# Side-chain swaps in an antibody Fv against a STAS domain-containing protein

The target, a STAS domain-containing protein from Micromonosporaceae, poses a problem of mixed chemistry. Its site is built mostly from loops and strands, with aspartates and arginines set among threonines and hydrophobic side chains. A binder has to accommodate both signs of charge and make up for the water it displaces from polar groups.

The binder here is a 223-residue antibody Fv. All structures and binding outcomes below are computational predictions, and none is measured.

Target sequence: MSDRDVDIATRDDGSLEIRPHGTVGPDQAVHLQQTLVHALRHTRPLRLILELRDVADIDPINVGTFVAACGLGDDHQVAVFLDNPSEDIADRLAAAGVPRQRLRHTALPEPAG

Starting Fv: VH: QVQLQESGPGLVKPSETLSLTCTVSGFSDGRNSYHWVRQAPGKGLEWLGVILDDGITNYNTPFTSRLTISVDTSKNQFSLKLSSVTAADTAVYYCARGDKRQTAHWGQGTLVTVSS VL: EIVLTQSPDFQSVTPKEKVTITCRASQSVLNALHWYQQKPDQSPKLLIKHASTLLSGIPSRFSGSGSGTDFTLTINSLEAEDAATYYCQQTSSTPWTFGQGTKLEIK

Predicted structure:
Amino acid sequence: MSDRDVDIATRDDGSLEIRPHGTVGPDQAVHLQQTLVHALRHTRPLRLILELRDVADIDPINVGTFVAACGLGDDHQVAVFLDNPSEDIADRLAAAGVPRQRLRHTALPEPAG
Amino acid sequence: QVQLQESGPGLVKPSETLSLTCTVSGFSDGRNSYHWVRQAPGKGLEWLGVILDDGITNYNTPFTSRLTISVDTSKNQFSLKLSSVTAADTAVYYCARGDKRQTAHWGQGTLVTVSS
Amino acid sequence: EIVLTQSPDFQSVTPKEKVTITCRASQSVLNALHWYQQKPDQSPKLLIKHASTLLSGIPSRFSGSGSGTDFTLTINSLEAEDAATYYCQQTSSTPWTFGQGTKLEIK
Repeated sequence: MSDRDVDIATRDDGSLEIRPHGTVGPDQAVHLQQTLVHALRHTRPLRLILELRDVADIDPINVGTFVAACGLGDDHQVAVFLDNPSEDIADRLAAAGVPRQRLRHTALPEPAG
Repeated sequence: QVQLQESGPGLVKPSETLSLTCTVSGFSDGRNSYHWVRQAPGKGLEWLGVILDDGITNYNTPFTSRLTISVDTSKNQFSLKLSSVTAADTAVYYCARGDKRQTAHWGQGTLVTVSS
Repeated sequence: EIVLTQSPDFQSVTPKEKVTITCRASQSVLNALHWYQQKPDQSPKLLIKHASTLLSGIPSRFSGSGSGTDFTLTINSLEAEDAATYYCQQTSSTPWTFGQGTKLEIK
């Protein structure tokens, strides 16, 4: 399955990891929105982790999608976290409405089982 | 070793609130999830919900209006409250810890009977 | 919600025989499918996690296979102590769900 710059992995603890890469620009917006909506409405993992360590930049449409994902997660009982953004990206996400407690820095990800 | 033990009243009257506590030896950091599962007599296992170590909860759909799971890390405990119970809530209630590195650990279970 | 359907519901078996229990998921659970053994008046015991990983201390006669929607628990050379009810569980999608159970008895 081709992921078109987004990697998806399931963890043992009920987490679904979605990892975009590079510049998350307008060309990826529809695919990313569809991926997040499916995860939040249909899959409904215990946790959804947006792993941002490989993201260099995010355009405003996709910032809005991440903000909306937090709210949609609350509606469907999915704990949404945005892990390892750069400081600039974290500040932009927080200013756009992502609660600071969802913006995390992890030392190392847990091995996938 | 992690050990879990359920405690609480074994008899609850209809329309009242069922309240249970699970005491966990070795209550750990932010990598675990704490679950309640029940089993009606002669029936299968039913997942009720979970609390994560940061307080976030997920409840099975039929219970979203009646179920509260909470954690008290200072006491190594998490709890279950199920309001407005009926005879259909009679079951053995288990607490369990979810952990991807170890065997899932379950308490011994406690029977709760809902009866007048 | 993902429904897990086990087969058979009940089986009476002779010691030393091979037993196969299946679990079918209504949608893919990838490898997030686990097998439990529950003896009368006991809590469930995890045998196999992630479809095929045998937990420490579980006899090697137990094995699991499958991915996606179709999963199998196999007991090679059944022993009397294996009389129990077996459940599959998925943890891919909340609510987490269990199969209806398979009861094994010894002839």

Heavy-chain residues carry the prefix H:, light-chain residues carry L:, and residues without a prefix belong to the target. Numbering is sequential along each chain and follows no antibody scheme. Each variant is compared with the parent sequence, meaning the best design up to that point.

## H:L52F

Replacing H:Leu52 in CDR-H2 with phenylalanine is predicted to be damaging. The swap exchanges a branched aliphatic side chain for a larger, flat ring. Neither the starting Fv nor the variant can be placed reliably on the target, so no contacts are available to explain the result. The parent sequence keeps its leucine.

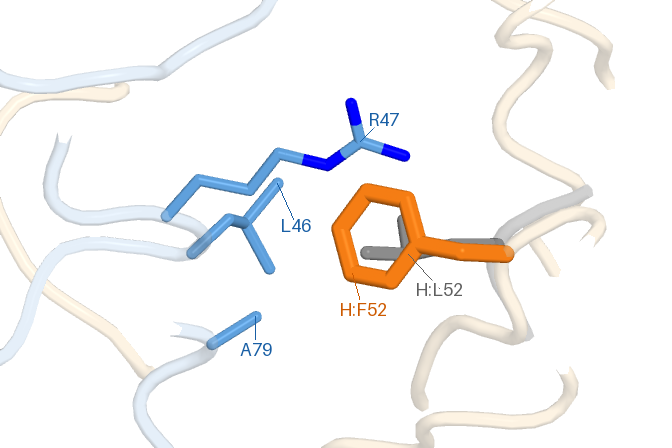
H:L52F beside Leu46, Arg47 and Ala79, with the old side chain in gray, the new one in orange and target residues in blue. Dashes in these pictures mark polar contacts in a single prediction; the text goes by what most predictions agree on, which may be fewer bonds.

## H:K100E

With H:K100E in CDR-H3, the Fv is predicted to bind far more tightly. Where the parent sequence has no dependable placement, the variant adopts a defined one, with H:Glu100 at the fringe of Asp12 and Asp13.

A glancing contact between acids is unlikely to be attractive in itself. The gain may therefore owe more to losing lysine than to adding glutamate, although the contacts do not show why lysine is unfavorable. The swap is carried forward.

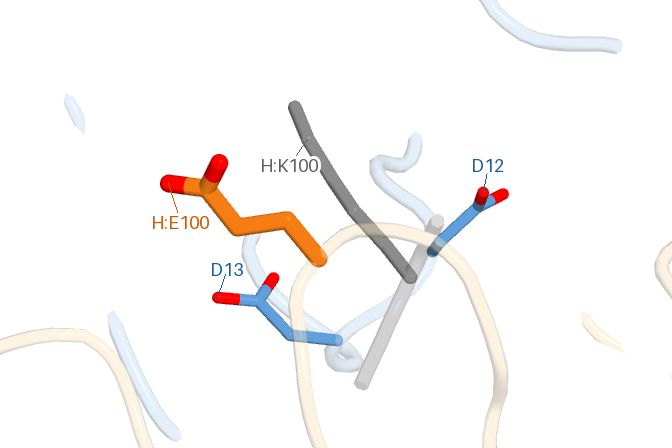
H:K100E near Asp12 and Asp13, with the earlier binder superimposed on the variant's pose.

## L:S93R

The CDR-L3 swap L:S93R is predicted to be severely damaging. L:Ser93 hydrogen-bonds to the backbone of Thr43, whereas arginine rests against Thr43 and bonds to the backbone of His42. Elsewhere, H:Glu100 gains a salt bridge with Arg11, but Thr10 loses both its packing against L:Leu30 and its hydrogen bond with L:Asn31.

The long side chain probably cannot fit where serine sits without loosening CDR-L1 from the target strand. Serine stays.

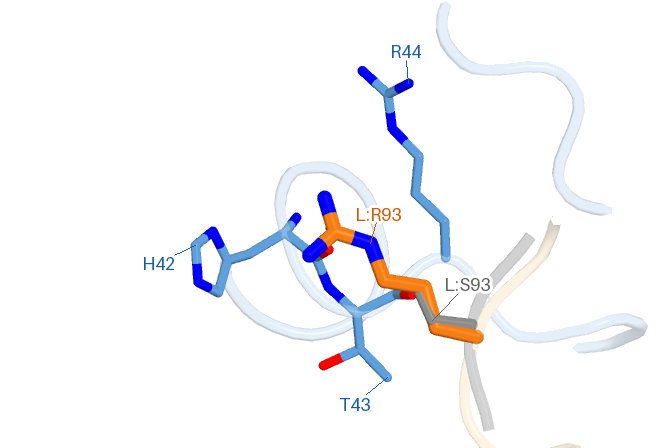
L:S93R shown with His42, Thr43 and Arg44.

## H:R101N

The H:R101N variant is predicted to bind more weakly. In CDR-H3, H:Arg101 only grazes Asp12, and the asparagine makes similarly faint contact with Asp13. The wider effect is a shift of the Fv on the target. H:Asn58 now packs against Gln77, and the backbone of H:Tyr59 hydrogen-bonds to that residue. Meanwhile L:Asn31 and L:Ala32 lose their hold on Thr10, and the salt bridge from L:Lys49 to Asp12 breaks.

Arginine's charge may help orient the Fv over the acidic loop despite little direct contact, and it is retained.

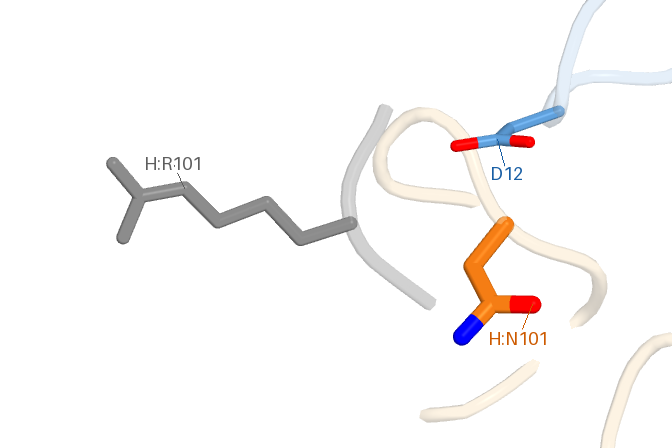
H:R101N near Asp12, with the parent overlaid on the variant's pose.

## H:R101E

Reversing the same charge with H:R101E is predicted to be damaging. Glutamate, like the arginine it replaces, lies just within reach of Asp12. Because the contact is otherwise similar, a plausible cause is electrostatic: an acid now sits where a base could complement the target's aspartate. The parent sequence is unchanged.

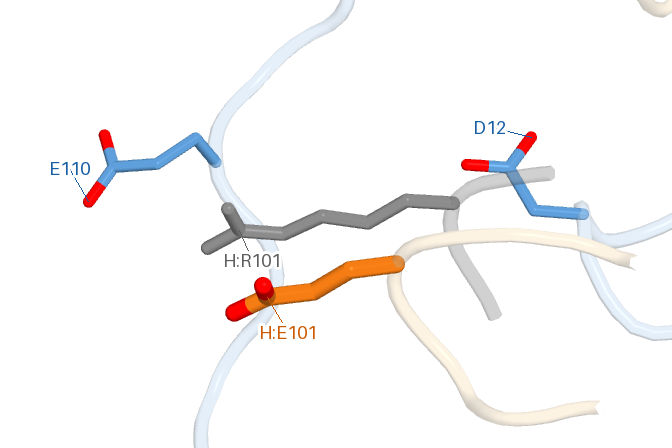
H:R101E shown with Asp12 and Glu110.

## H:R101I

An Fv carrying H:R101I is also predicted to bind more weakly. Isoleucine trades arginine's marginal contact with Asp12 for packing against Asp13. However, L:Leu30 and L:Asn31 disengage from Thr10, and L:Lys49 loses its salt bridge with Asp12.

Polar, acidic and hydrophobic replacements all fall short, which suggests that arginine's charge or reach matters here. H:Arg101 remains.

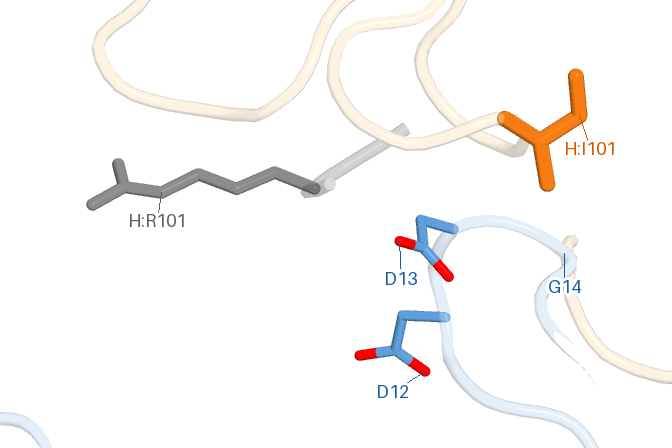
H:R101I beside Asp12, Asp13 and Gly14, with the parent superimposed on the variant's pose.

## H:D53Q

In CDR-H2, H:D53Q is predicted to be damaging. H:Asp53 sits at the edge of Arg47, while glutamine makes no lasting contact with the target. The backbone of H:Arg31 gains a hydrogen bond to Arg47, but this apparently does not compensate. A negative charge near that arginine may be useful even without a salt bridge, and the aspartate is kept.

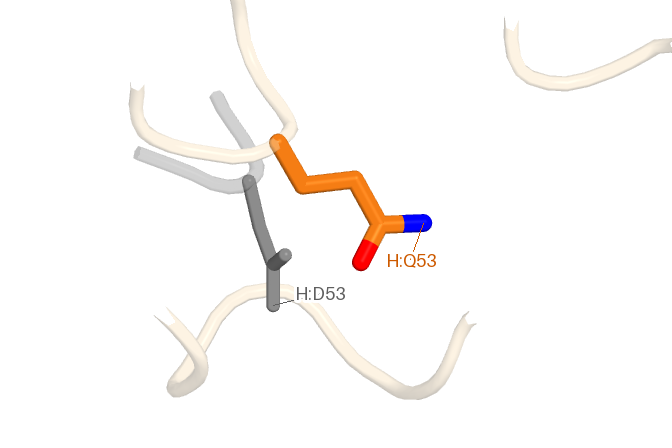
H:D53Q, with no target residue near enough to be drawn.

## H:D99Q

The variant with H:D99Q is predicted to bind far more weakly. H:Asp99 in CDR-H3 only skirts Asp12 and Asp13, yet with glutamine the Fv no longer has a reliable position on the target.

Such faint contacts do not explain so large a loss. Aspartate might support the shape of CDR-H3, as short acidic side chains often do in loops, but that is conjecture. The swap is discarded.

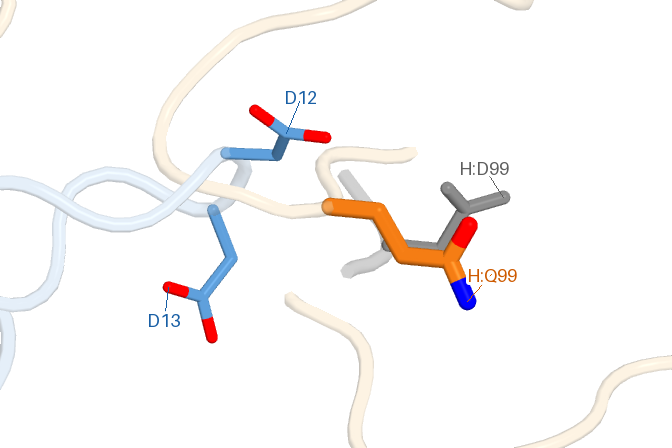
H:D99Q near Asp12 and Asp13, with the variant overlaid on the parent's pose.

## L:S93Q

Introducing glutamine through L:S93Q is predicted to be damaging. The new side chain lies against Thr43 but lacks serine's hydrogen bond to its backbone. L:Leu30 and L:Asn31 again lose their contacts with Thr10.

Neutral glutamine and charged arginine disturb the same part of CDR-L1, which points to length as their shared liability. A short hydroxyl side chain seems to allow both light-chain loops to engage together, and serine is retained.

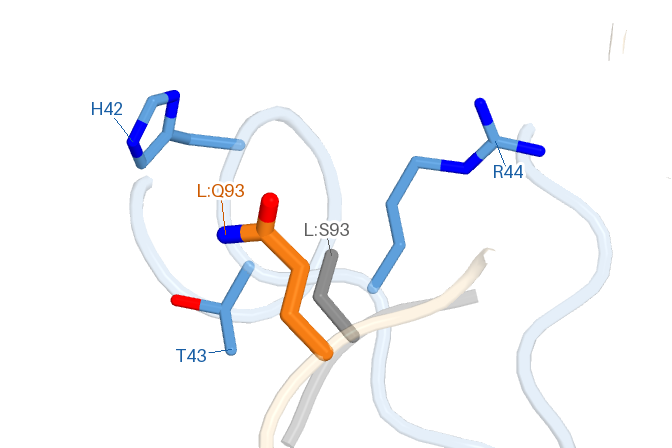
L:S93Q shown with His42, Thr43 and Arg44.

## H:H35L

With H:H35L in CDR-H1, the Fv is predicted to bind more weakly. Histidine lightly brushes Leu46, and leucine, although more hydrophobic, finds no persistent target contact. H:Asp54 gains a salt bridge with Arg47 and H:Asn58 packs against Leu46, while the backbone hydrogen bond from H:Asn32 to Arg47 disappears.

Histidine may serve mainly to position the neighboring heavy-chain loops. It stays in the parent sequence.

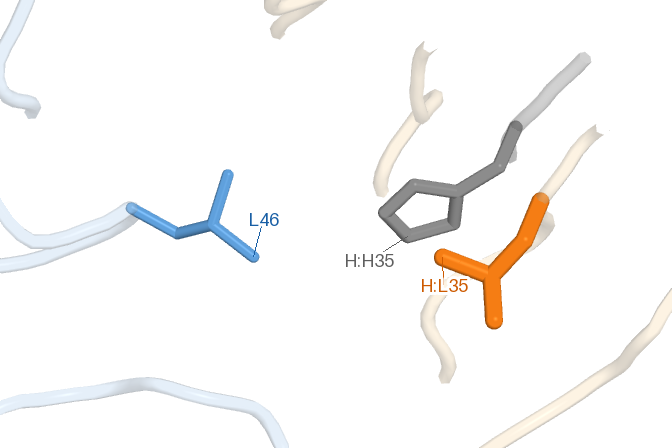
H:H35L beside Leu46.

## H:E100R

The charge reversal H:E100R is predicted to be damaging. Arginine keeps glutamate's peripheral contact with Asp12 and Asp13 and just reaches Glu110, without forming a salt bridge to any of them. The backbone of H:Arg31 also gains a hydrogen bond to Arg47.

These contacts offer no clear reason for the loss. They do show that nearby target acids are not enough to make a basic residue favorable. Glutamate is kept.

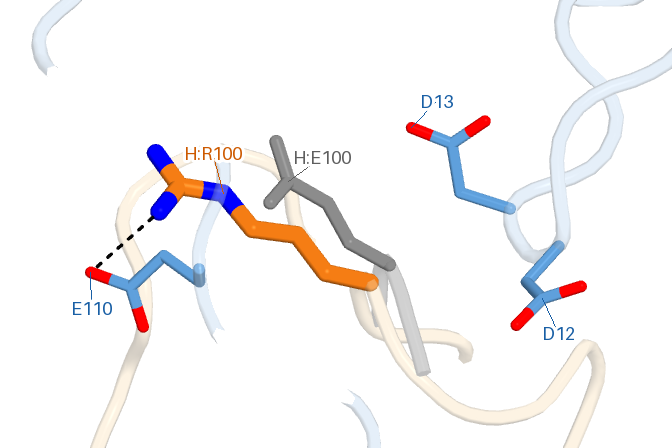
H:E100R shown with Asp12, Asp13 and Glu110.

## H:D99V + L:T94W

Together, H:D99V + L:T94W are predicted to be highly damaging. In the parent sequence, H:Asp99 lies at the margin of Asp12 and Asp13. L:Thr94 in CDR-L3 is more closely engaged, bonding to the backbone of Arg44 through both its own backbone and its hydroxyl, and packing against Leu46. The variant has no well-defined binding position.

Tryptophan lacks the hydroxyl and may be too bulky for this spot. However, replacing H:Asp99 with glutamine is already very costly alone, so the loss cannot be assigned to either swap. Neither is carried forward.

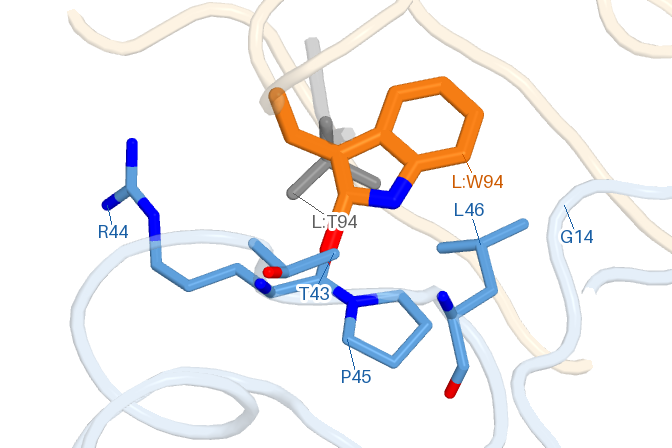
The L:T94W swap among Gly14, Thr43, Arg44, Pro45 and Leu46.

## H:D54E + H:Q102G

The combination H:D54E + H:Q102G is predicted to be advantageous. In CDR-H2, H:Asp54 makes only tenuous contact with Ala79 and Phe81. Glutamate, longer by a methylene group, forms a salt bridge with Arg47 and packs against Phe81. In CDR-H3, H:Gln102 and the glycine that replaces it both remain at the periphery of Asp12.

The added reach of glutamate is a reasonable explanation, but glycine could also alter the conformation of CDR-H3, and neither swap is tested alone. Both enter the parent sequence.

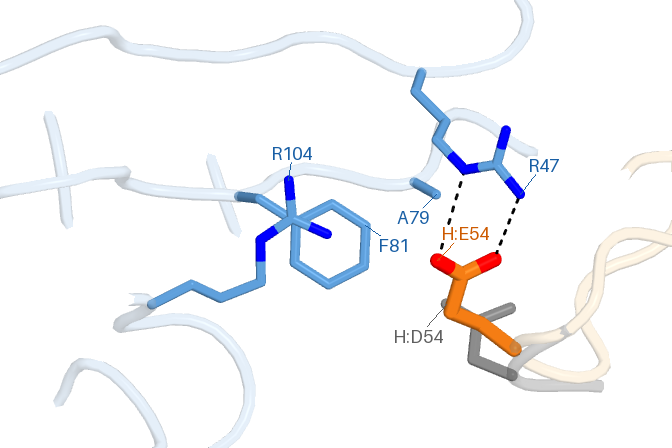
The H:D54E swap shown with Arg47, Ala79, Phe81 and Arg104.

## H:E100S

H:E100S is predicted to be tolerated, leaving binding about unchanged. Glutamate skims Asp12 and Asp13, and serine skims only Asp12. H:Glu54 gains a salt bridge with Arg104, while L:Leu30 and L:Asn31 lose contact with Thr10, changes that may offset each other.

A negative charge therefore seems unnecessary at this position, at least in this background. With no gain from serine, the parent sequence keeps H:Glu100.

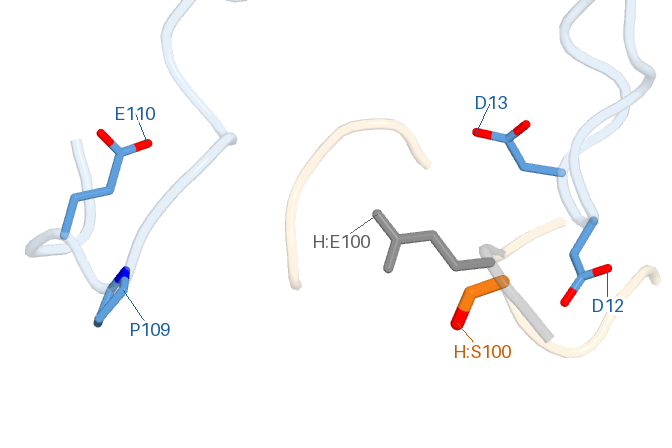
H:E100S shown with Asp12, Asp13, Pro109 and Glu110.

## L:S92L

The L:S92L variant is predicted to bind more tightly. L:Ser92 in CDR-L3 hardly reaches Thr43 and Pro45, whereas leucine packs against Thr43, a helical residue.

Threonine offers a methyl group as well as a hydroxyl, so leucine probably adds nonpolar contact, and it does so without sacrificing a hydrogen bond to the target. This distinguishes the position from its neighbor L:Ser93, whose hydroxyl is already in use. The swap is carried forward.

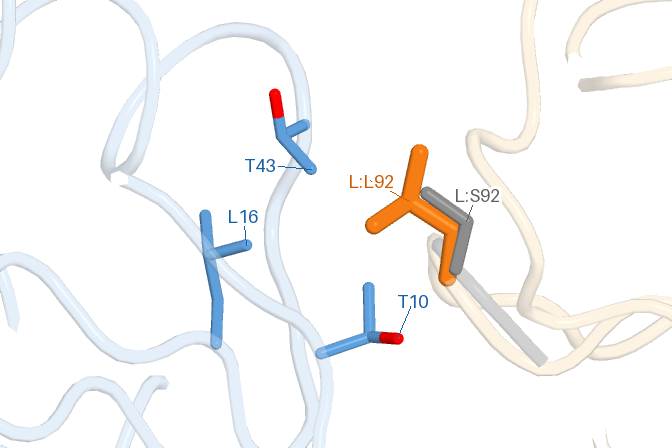
L:S92L shown with Thr10, Leu16 and Thr43.

## H:N32D + H:E100R

Pairing the swaps H:N32D + H:E100R is predicted to be tolerated, with no appreciable change in binding. In CDR-H1, aspartate preserves the hydrogen bond that H:Asn32 makes to Arg47, as is reasonable for a bond made through the backbone. H:Arg100 replaces glutamate's faint contacts at Asp12 and Asp13 with a salt bridge to Glu110. H:Asn58 also gains a hydrogen bond to the backbone of Gln77.

H:E100R alone is unfavorable in an earlier parent sequence. The difference here could reflect the new salt bridge, H:Asp32 or the swaps adopted in between. The pair is not retained.

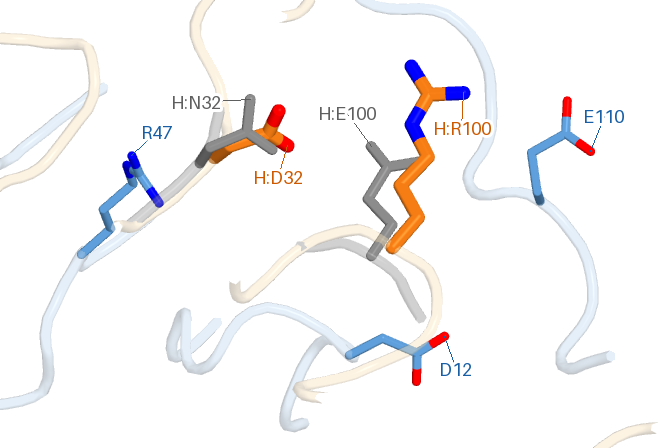
H:N32D + H:E100R shown with Asp12, Arg47 and Glu110.

## The design with H:D54E + H:K100E + H:Q102G + L:S92L

The best design of the series carries H:D54E + H:K100E + H:Q102G + L:S92L. It is predicted to bind far more tightly than the starting Fv, and its interface is modelled with confidence.

Final Fv: VH: QVQLQESGPGLVKPSETLSLTCTVSGFSDGRNSYHWVRQAPGKGLEWLGVILDEGITNYNTPFTSRLTISVDTSKNQFSLKLSSVTAADTAVYYCARGDERGTAHWGQGTLVTVSS VL: EIVLTQSPDFQSVTPKEKVTITCRASQSVLNALHWYQQKPDQSPKLLIKHASTLLSGIPSRFSGSGSGTDFTLTINSLEAEDAATYYCQQTLSTPWTFGQGTKLEIK

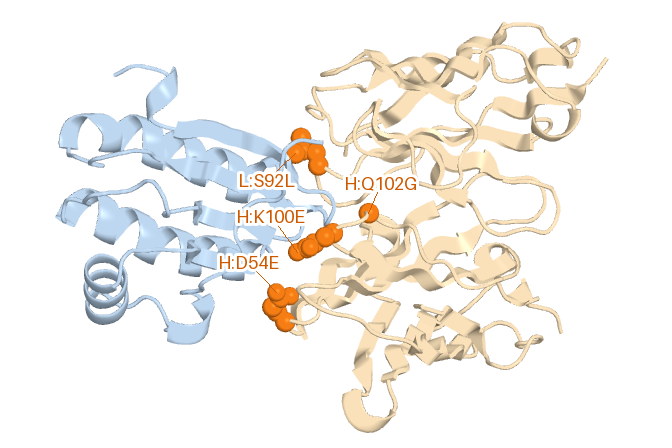
The whole complex, with the target in pale blue, the binder in pale orange and side chains that differ from the start as orange spheres.

## What the target wants from a binder

The predictions favor a light chain that holds two neighboring stretches of the target at once. Along Thr10 to Asp12, L:Leu30 and L:Ala32 provide nonpolar packing, L:Asn31 and L:His50 provide hydrogen bonds, and the framework residue L:Lys49 supplies a positive partner for Asp12. Along Thr43 to Leu46, the preference is for hydrophobic side chains at L:Leu92 and L:Trp96, with the small hydroxyl residues L:Ser93 and L:Thr94 bonding to the target backbone.

On the heavy chain, the favored arrangement centers on Arg47. H:Asn32 binds it through the backbone, and the long acidic side chain of H:Glu54 pairs with it while lying against Phe81. Aliphatic residues complete the patch, with H:Leu52 on Leu46 and Arg47 and H:Ile56 on Gln77 and Ala79. H:Arg31 lies against Arg104 despite their like charges.

Residues with little direct contact matter too. The predictions favor keeping H:His35, H:Asp53, H:Asp99 and H:Arg101, and placing glutamate or serine at heavy-chain position 100, where lysine is unfavorable and arginine brings no gain. They argue against long side chains in place of L:Ser93 and against choosing a charge from the nearest target residue alone. They also give no reason to trade away the Thr10 contacts, since no variant that loses them improves on its parent sequence, even when it gains a salt bridge elsewhere.